Substitutions in a nanobody modelled against cyanobacterial Sigma-70 region 2

The target is Sigma-70 region 2 from Cyanophyceae: MNTPVKQNVKLETLKLFQEYEKNPKTRLRNKILELNFGLVRREAHHWVHQCPESYEDLVQVGSLGLIRAIERFSIGKGHAFSSFAIPYIRGEIQHYLREKNIQFVFPDAG

The starting binder is a nanobody, numbered sequentially rather than by an antibody scheme: DVQLQASGGGSVQAGGSLRLSCVASQNISDFFVAGWYRQVPGSQRERVALIILTHEYYAGSVEGRFTISRDNAKNSIYLQMNNLKPEDSAVYYCRAISYRPYWGQGTQVTVSS

Predicted complex (target, then binder):
């Protein structure tokens, strides 16, 4: 069961994307980013306990990933934005950590 | 492309205050990150204060003494520095991110005891 706040975020995000697809202004991108910033904070919070990098650096990096997801998302393809965006956020953070040669806590697949 | 011009540095006695300004050549409402970093000779540039969207973050060494702000109408990012200490002496750089990071030129802050 969705809480009213969580459902409001999904609906508002959809409305913003409908407007953004018609007129892709940076102001609208930043509104979508703000509304979905929790995705970045959650990912950054996960990684901050597994590496020496600061939370703020991880948030900045993850936010770039979320921006890339916003620019590539299409509302007509049947995906929820959050599911589409998480790989972009995670991928950007993982790339950053790899460039810094930081060990991950992931088990390797043999 | 995007230019950031930092100013407001100077010399001040410990306990004093300074206000740094950073003026952008483009509308700062397009930036989702705005911030201030500082560097002493021989050290890495360190994060002082950030605004990420509407959220403010401060280095522990400056929390309670420094305040970051932005004024979209003036395309400006500010750092109000109160109760300054000699350890705050550094070159201060503003930073902003829209699609990639941008740096301003540094402004020197010197705090004498």
């Amino acid at each position: 069961m969705n809480t009213p706040v969580k459902q409001n975020v999904k609906l508002e995000t959809l409305k913003l994307f409908q407007e953004y697809e018609k007129n892709p202004k940076t102001r609208l991108r930043n509104k979508i980013l703000e509304l979905n910033f929790g995705l970045v904070r959650r990912e950054a919070h996960h990684w901050v306990h597994q590496c020496p990098e600061s939370y703020e650096d991880l948030v900045q990096v993850g936010s770039l990933g979320l921006i890339r997801a916003i620019e590539r998302f299409s509302i007509g393809k049947g995906h929820a934005f959050s599911s589409f965006a998480i790989p972009y956020i995670r991928g950007e953070i993982q790339h950053y950590l790899r460039e810094k040669n930081i060990q991950f806590v992931f088990p390797d697949a043999g | 492309d995007v230019q950031l011009q930092a100013s407001g540095g100077g010399s001040v006695q410990a306990g004093g205050s300074l206000r740094l300004s950073c003026v952008a050549s483009q509308n700062i409402s397009d930036f989702f990150v705005a911030g201030w970093y500082r560097q002493v000779p021989g050290s890495q540039r360190e994060r002082v204060a950030l605004i990420i969207l509407t959220h403010e973050y401060y280095a522990g060494s400056v929390e309670g003494r420094f305040t970051i702000s932005r004024d979209n109408a003036k395309n400006s990012i500010y750092l109000q520095m109160n109760n300054l200490k000699p350890e705050d002496s550094a070159v201060y750089y503003c930073r902003a991110i829209s699609y990639r990071p941008y740096w301003g030129q540094g402004t020197q802050v010197t705090v004498s005891s």

However plausible they seem, the structures and binding effects described here are computed predictions, not measurements.

The first step is L50Y, in CDR2, where the binder's Leu50 rests against target Gln60. Assuming the binder acquires L50Y, the complex is predicted to be less stable, so the starting design remains the parent. Tyr50 still meets Gln60, and binder Arg95 gains a hydrogen bond to it, but binder Leu53 and His55 both lose contact with target Phe37. The larger ring may nudge CDR2 away from that hydrophobic surface.

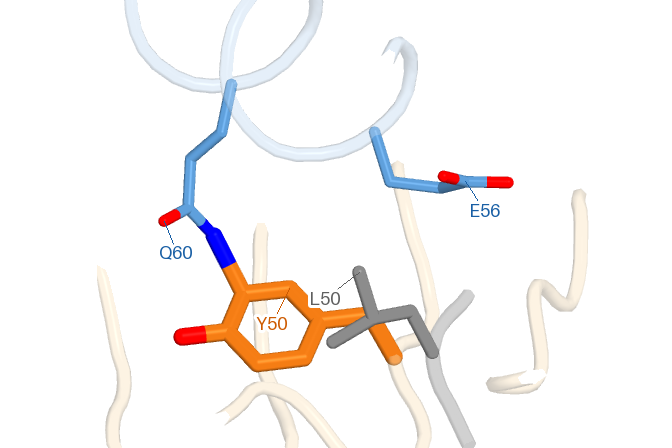
L50Y near target Glu56 and Gln60, with the old side chain gray, the new one orange and target residues blue. Here and below, any dashes link polar atoms that lie close in one sampled model; the description keeps to bonds found in a majority of the models.

The next step combines D30Y+I97N+Y99R. In CDR1, Asp30 lies against target Thr26 and makes a backbone hydrogen bond to target Arg29. In CDR3, Ile97 grazes target Gln60 and Leu64, while Tyr99 hydrogen-bonds to Thr26 and leans on target Arg29 and Glu71. If these substitutions go ahead, the parent is expected to remain the better binder. The variant cannot be placed reliably on the target, and no single substitution can be blamed.

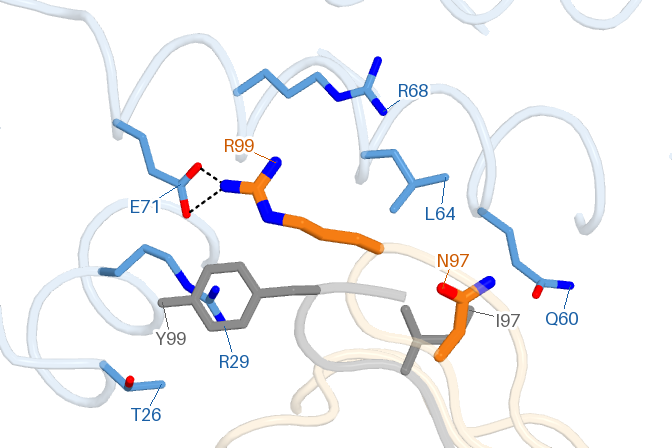
Y99R and I97N with target Thr26, Arg29, Gln60, Leu64, Arg68 and Glu71.

S98G alters CDR3 at Ser98, whose backbone hydrogen-bonds to target Arg29. According to the model, S98G likely diminishes binding. Gly98 holds no consistent contact, and neighbouring Tyr99 leaves target Glu71, although binder Arg95 gains a hydrogen bond to target Gln60. Glycine probably makes the loop too flexible to keep its backbone in position.

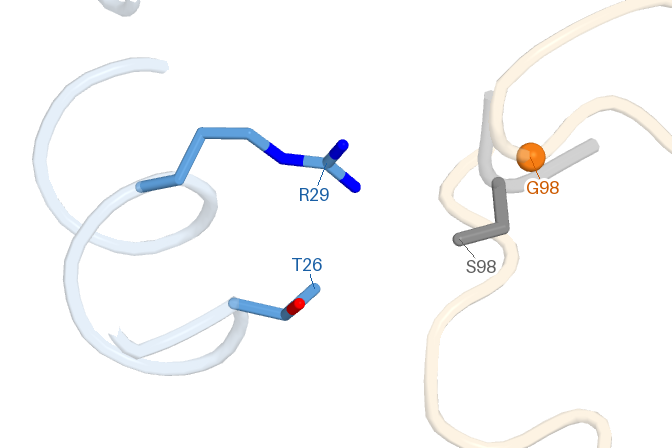
S98G beside target Thr26 and Arg29.

Y99L replaces the binder tyrosine that hydrogen-bonds to target Thr26 and lies against Arg29 and Glu71. Carrying Y99L, the binder is predicted to bind worse than the parent. Leu99 only brushes Arg29 and Glu71, and the hydrogen bond is gone. Leucine seems to lack both the reach and the polar tip that this site uses.

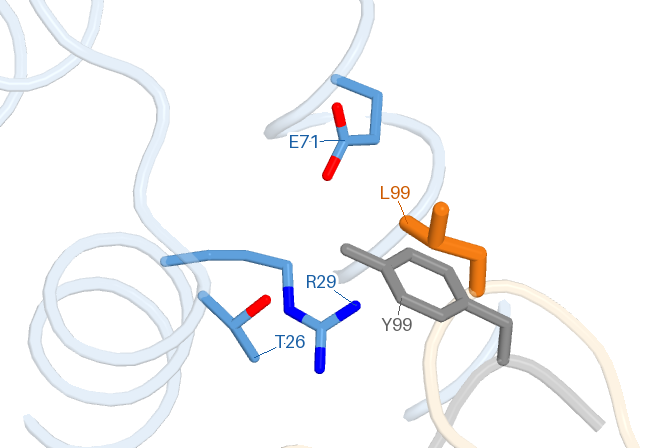
Y99L with target Thr26, Arg29 and Glu71.

L53Q changes Leu53 in CDR2, which nestles against Leu33, Glu34 and Phe37 on a target helix. When it comes to L53Q, predicted binding gets much worse. No dependable binding arrangement emerges. A polar amide is probably a poor partner for the target's leucine and phenylalanine, which suggests that Leu53 is a hydrophobic anchor.

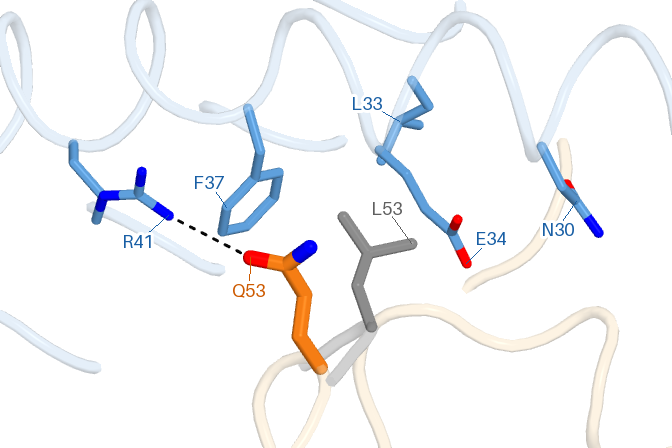
L53Q with target Asn30, Leu33, Glu34, Phe37 and Arg41.

Y57F removes the hydroxyl from Tyr57, a CDR2 residue that lies along target Tyr55 and Glu56. Assuming the binder acquires Y57F, the modelled complex is about as stable as before, and the parent is retained. Phe57 keeps the Glu56 contact but not the one with Tyr55, and binder Arg95 gains a hydrogen bond to target Gln60. The hydroxyl appears dispensable.

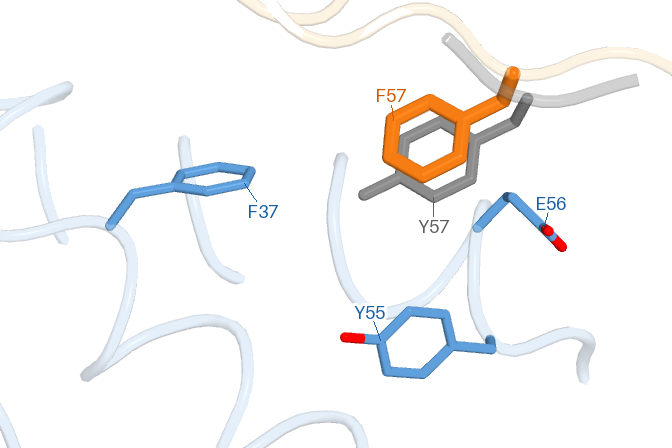
Y57F with target Phe37, Tyr55 and Glu56.

S98A returns to binder Ser98 and its backbone bond to target Arg29. If S98A goes ahead, the parent is expected to be roughly matched, and it stays in place. Ala98 preserves the bond, although binder Ser29 loses its own backbone bond to target Asn30. Set beside the glycine result, this suggests that position 98 needs a side chain to steady the loop but does not need a hydroxyl.

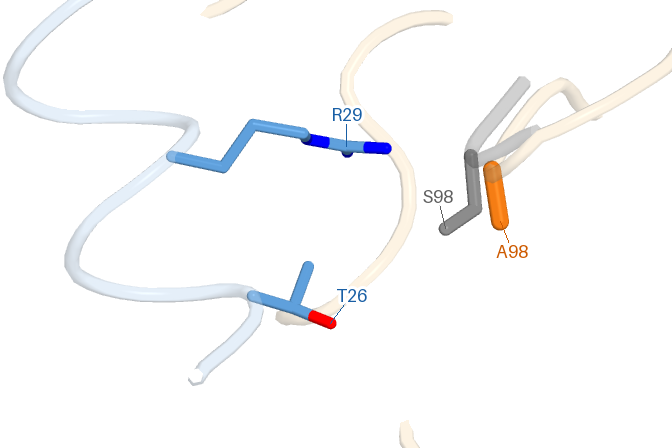
S98A beside target Thr26 and Arg29.

S29T+D30S+F31Y alters a stretch of CDR1. Binder Ser29 makes a backbone hydrogen bond to target Asn30, Asp30 engages target Thr26 and Arg29, and Phe31 skims Asn30. From what the model says, the combination likely weakens binding. Ser30 keeps the aspartate's contacts, while Thr29 and Tyr31 touch Asn30 only lightly. The lost backbone bond is an incomplete explanation, since the S98A variant loses it without evident cost. Removing a negative charge near target Arg29 may contribute, but this step does not isolate that effect.

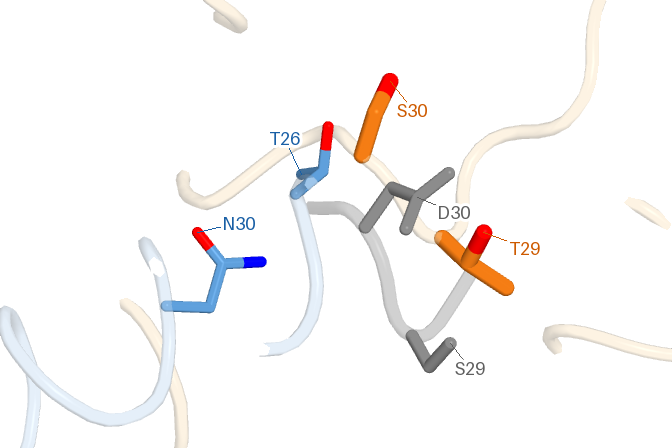
D30S and S29T with target Thr26 and Asn30.

S29A trims binder Ser29, whose backbone bonds to target Asn30. Carrying S29A, the binder is predicted to bind much like the parent, and the substitution is not kept. Ala29 has only a glancing contact with Asn30, so neither the serine hydroxyl nor that bond seems essential.

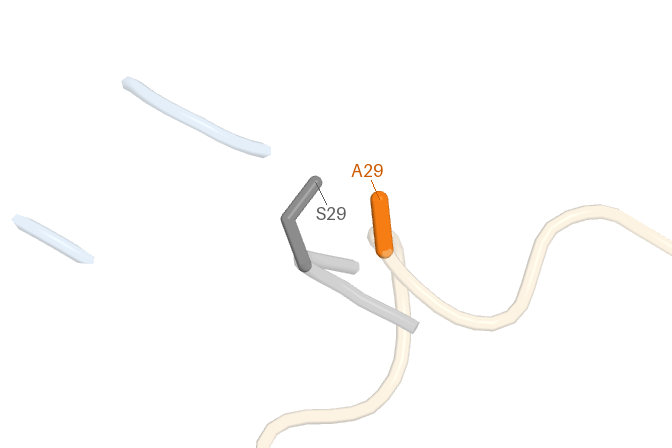
S29A, with no target residue close enough to be drawn.

L53K puts a positive charge where binder Leu53 meets target Leu33, Glu34 and Phe37. With L53K, computed binding gets far worse. The model finds no trustworthy placement for the variant. Lysine could in principle pair with Glu34, but any such benefit is apparently outweighed by the cost of setting a charge against hydrophobic side chains.

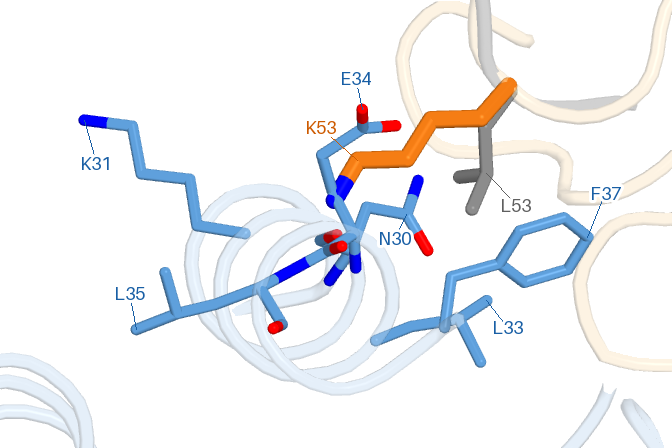
L53K, laid onto the parent's pose, with target Asn30, Lys31, Leu33, Glu34, Leu35 and Phe37.

L53D places the opposite charge at the same binder leucine, against target Leu33, Glu34 and Phe37. Assuming the binder acquires L53D, the complex is predicted to be far less stable. Again the binding arrangement is unresolved. Repulsion from Glu34 may add to the penalty, but the similar outcomes with glutamine and lysine point to lost hydrophobic contact as the shared cause.

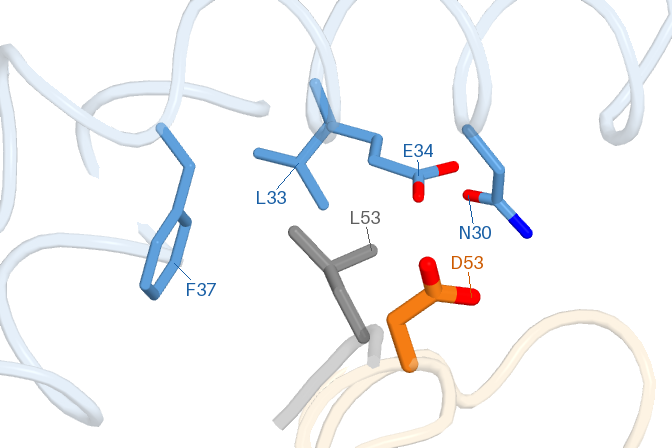
L53D with target Asn30, Leu33, Glu34 and Phe37.

F32S removes a CDR1 ring that sits among target Leu33, Ser63, Leu64 and Ile67. If F32S goes ahead, the parent is expected to be the better binder. Ser32 hydrogen-bonds to target Arg29 and Asn30 instead, and the whole nanobody shifts. Binder Ser29 and Asp30 lose their backbone bonds, and Val33 leaves target Gln60. New contacts, including binder Ile52 with target Ser63 and Leu53 with Asn30, do not compensate. The ring probably fixes the binder's position by filling a largely hydrophobic site.

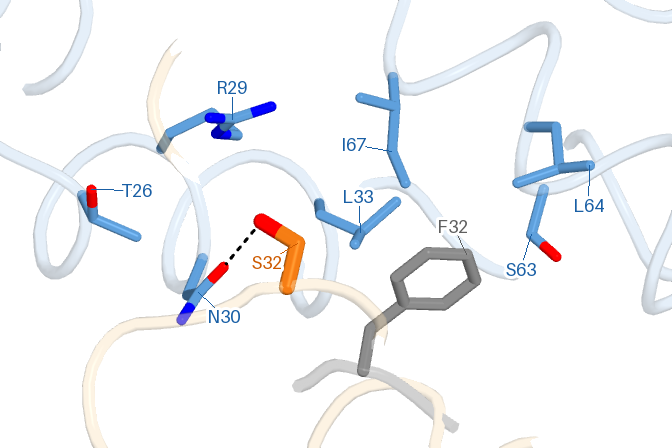
F32S with target Arg29, Asn30, Leu33, Ser63, Leu64 and Ile67.

S29E introduces an acid at binder Ser29, which meets target Asn30 through its backbone. According to the model, S29E likely enhances binding, and this variant becomes the parent. Glu29 makes the same backbone bond, so the contacts do not explain the gain. Longer-range attraction to the target's nearby basic residues is one possibility.

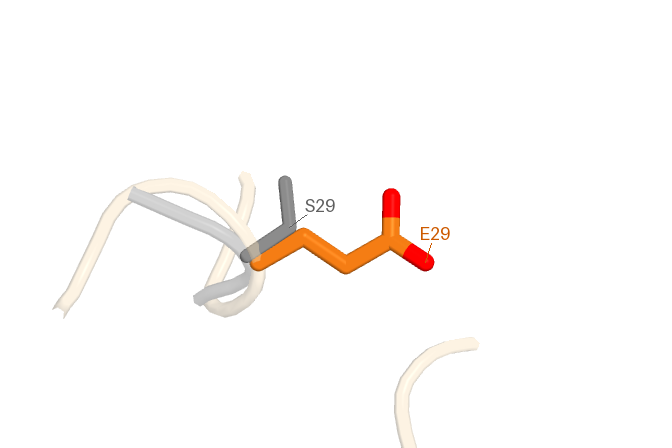
S29E, with no target residue near enough to be shown.

S98L enlarges binder Ser98, still linked through its backbone to target Arg29. Carrying S98L, the binder is predicted to bind about as well as the parent, so only S29E is carried forward. Leu98 keeps the bond and adds contact with target Thr26, while binder Glu29 forms a salt bridge with target Arg27. These additions bring no clear benefit, although the site evidently has room for leucine.

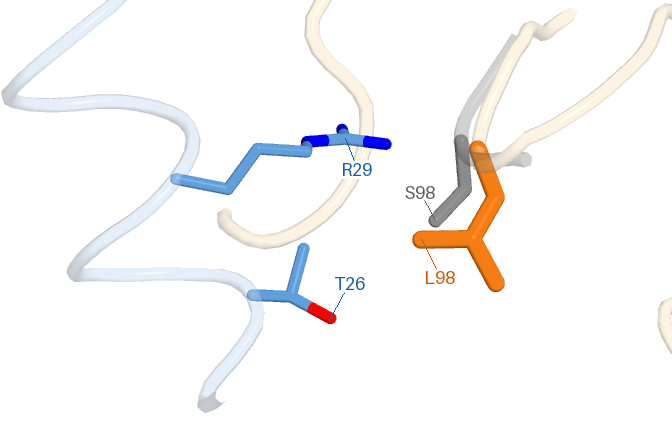
S98L beside target Thr26 and Arg29.

V33T+Y57N+Y99L touches each CDR. In the parent, Val33 contacts target Gln60, Tyr57 rests on target Glu56, and Tyr99 hydrogen-bonds to target Thr26. When it comes to this combination, predicted binding gets much worse. Thr33 and Asn57 keep their partners, but Leu99 makes only faint contacts and binder Phe32 slips off target Leu64. Y99L is unfavorable by itself in the earlier step and probably contributes. The larger drop here may also reflect the more polar side chains at 33 and 57.

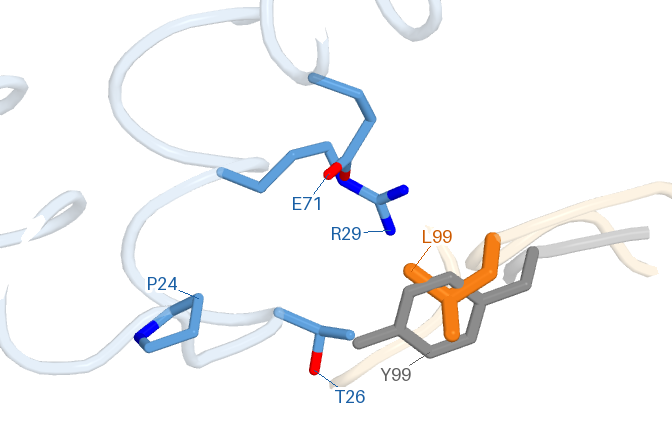
Y99L with target Pro24, Thr26, Arg29 and Glu71.

The next step is V33M+Y57F+I97Y. Binder Val33 and Ile97 both lie against target Gln60, and Tyr57 against Glu56. Assuming the binder acquires these substitutions, the modelled complex is more stable, and the variant becomes the parent. Met33 reaches target Leu64 as well as Gln60, Tyr97 hydrogen-bonds to Gln60 and meets Leu64, and Phe57 spreads across target Phe37, Tyr55, Glu56 and Val59. The binder's framework Arg47 trades its bonds to target Ser54 and Glu56 for one to Gln60, and Phe32 loses contact with Leu64. Fuller coverage of hydrophobic surface is a plausible reason for the gain. Y57F alone makes little difference in the starting design, and the credit cannot be assigned to any one substitution.

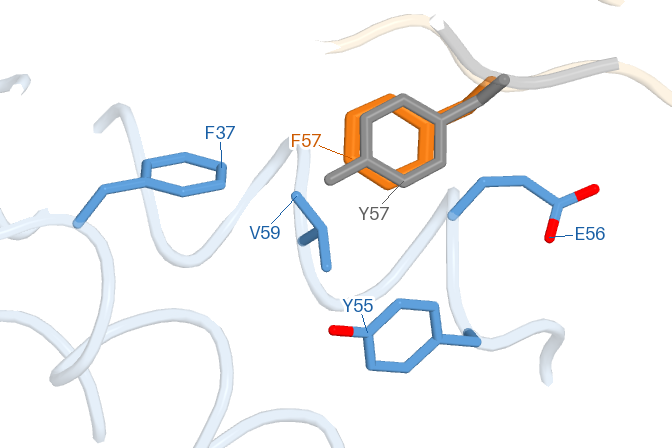
Y57F with target Phe37, Tyr55, Glu56 and Val59.

T54S removes a methyl group from Thr54 in CDR2, which in this parent only grazes target Glu34. If T54S goes ahead, the parent is expected to be about matched, and threonine stays. Ser54 hydrogen-bonds to Glu34 through both backbone and side chain, while binder Ser98 loses its bond to target Arg29. The gain and loss may offset each other.

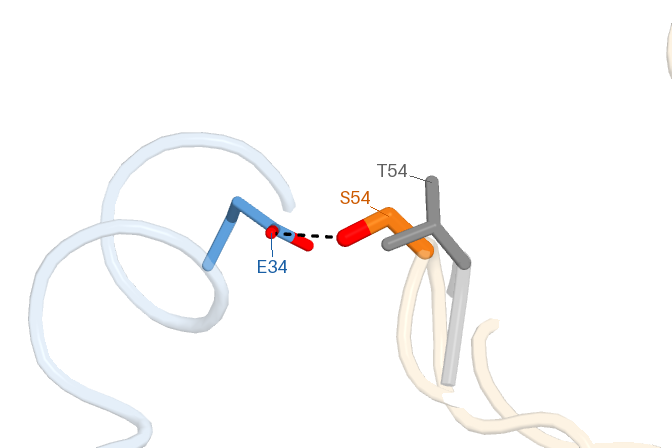
T54S beside target Glu34.

F31Y+F32Y+F57L alters aromatic residues in CDR1 and CDR2. Binder Phe31 has no persistent contact, Phe32 sits against target Leu33 and Ile67, and Phe57 covers target Phe37, Tyr55, Glu56 and Val59. From what the model says, the combination likely diminishes binding sharply. Tyr31 remains unengaged, and Tyr32 keeps its partners and adds target Ser63. Leu57 no longer reaches Phe37 or Tyr55, and binder Arg47 loses its bond to target Gln60. The smaller side chain at 57 and a hydroxyl in the hydrophobic site at 32 are both plausible causes, which this step cannot separate.

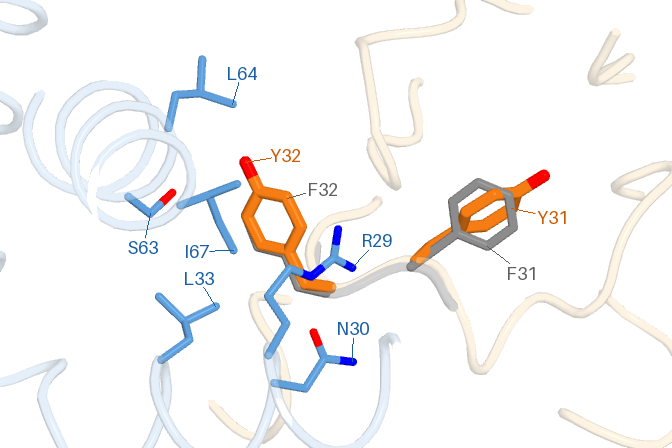
F32Y and F31Y with target Arg29, Asn30, Leu33, Ser63, Leu64 and Ile67.

S98L is now applied to the parent containing S29E+V33M+Y57F+I97Y, where Ser98 again makes its backbone bond to target Arg29. Carrying S98L, the binder is predicted to bind better than the parent, and the substitution is kept. Leu98 preserves the bond, binder Phe32 regains target Leu64, and Tyr99 settles against target Thr26. Because the same substitution is roughly neutral on the earlier parent, the benefit appears to depend on context, perhaps through the way the loop sits with Tyr97 next door.

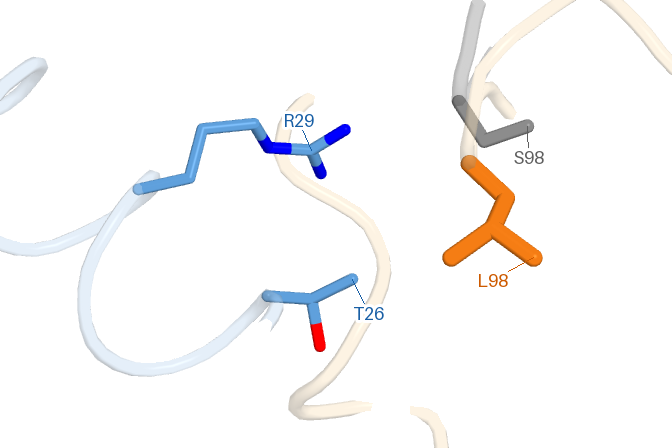
S98L with target Thr26 and Arg29.

The best design overall carries S29E+V33M+Y57F+I97Y+S98L. It has a confidently modelled interface and is predicted to bind far better than the starting nanobody.

Its sequence is: DVQLQASGGGSVQAGGSLRLSCVASQNIEDFFMAGWYRQVPGSQRERVALIILTHEFYAGSVEGRFTISRDNAKNSIYLQMNNLKPEDSAVYYCRAYLYRPYWGQGTQVTVSS

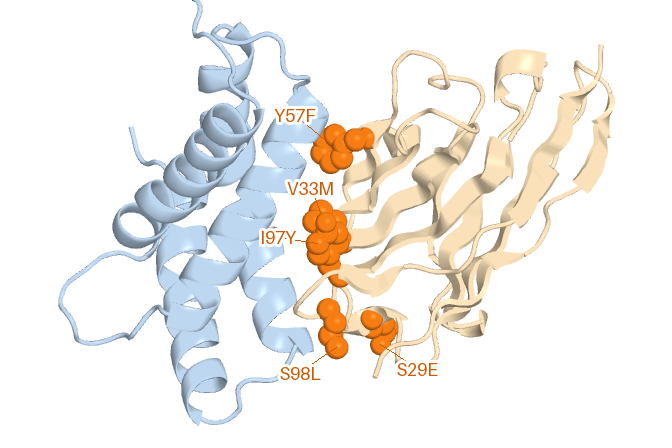
The whole final complex, with the target pale blue, the binder pale orange and the side chains that differ from the start as orange spheres.

For this largely helical target surface, the predictions favor hydrophobic anchors bordered by polar contacts. The clearest preference is for leucine at binder position 53, against target Leu33 and Glu34, followed by phenylalanine at 32, among target Leu33, Leu64 and Ile67. An aromatic ring at 57, together with the binder's unchanged Ile52, covers target Phe37 and Val59. Methionine at 33 and tyrosine at 97 add contact with target Leu64, although their support comes only from a combined step.

Around these anchors, the predictions favor glutamate at binder position 29, leucine over tyrosine at 50, and tyrosine over leucine at 99. Position 98 presents its backbone to target Arg29 and accepts serine, alanine or leucine, with leucine preferred once the other substitutions are in place. Either threonine or serine at 54 suits target Glu34. The changes to avoid are a polar or charged residue at 53, a small polar one at 32, and glycine at 98. Added hydrogen bonds alone are a poor guide, since several variants gain them with no improvement in predicted binding.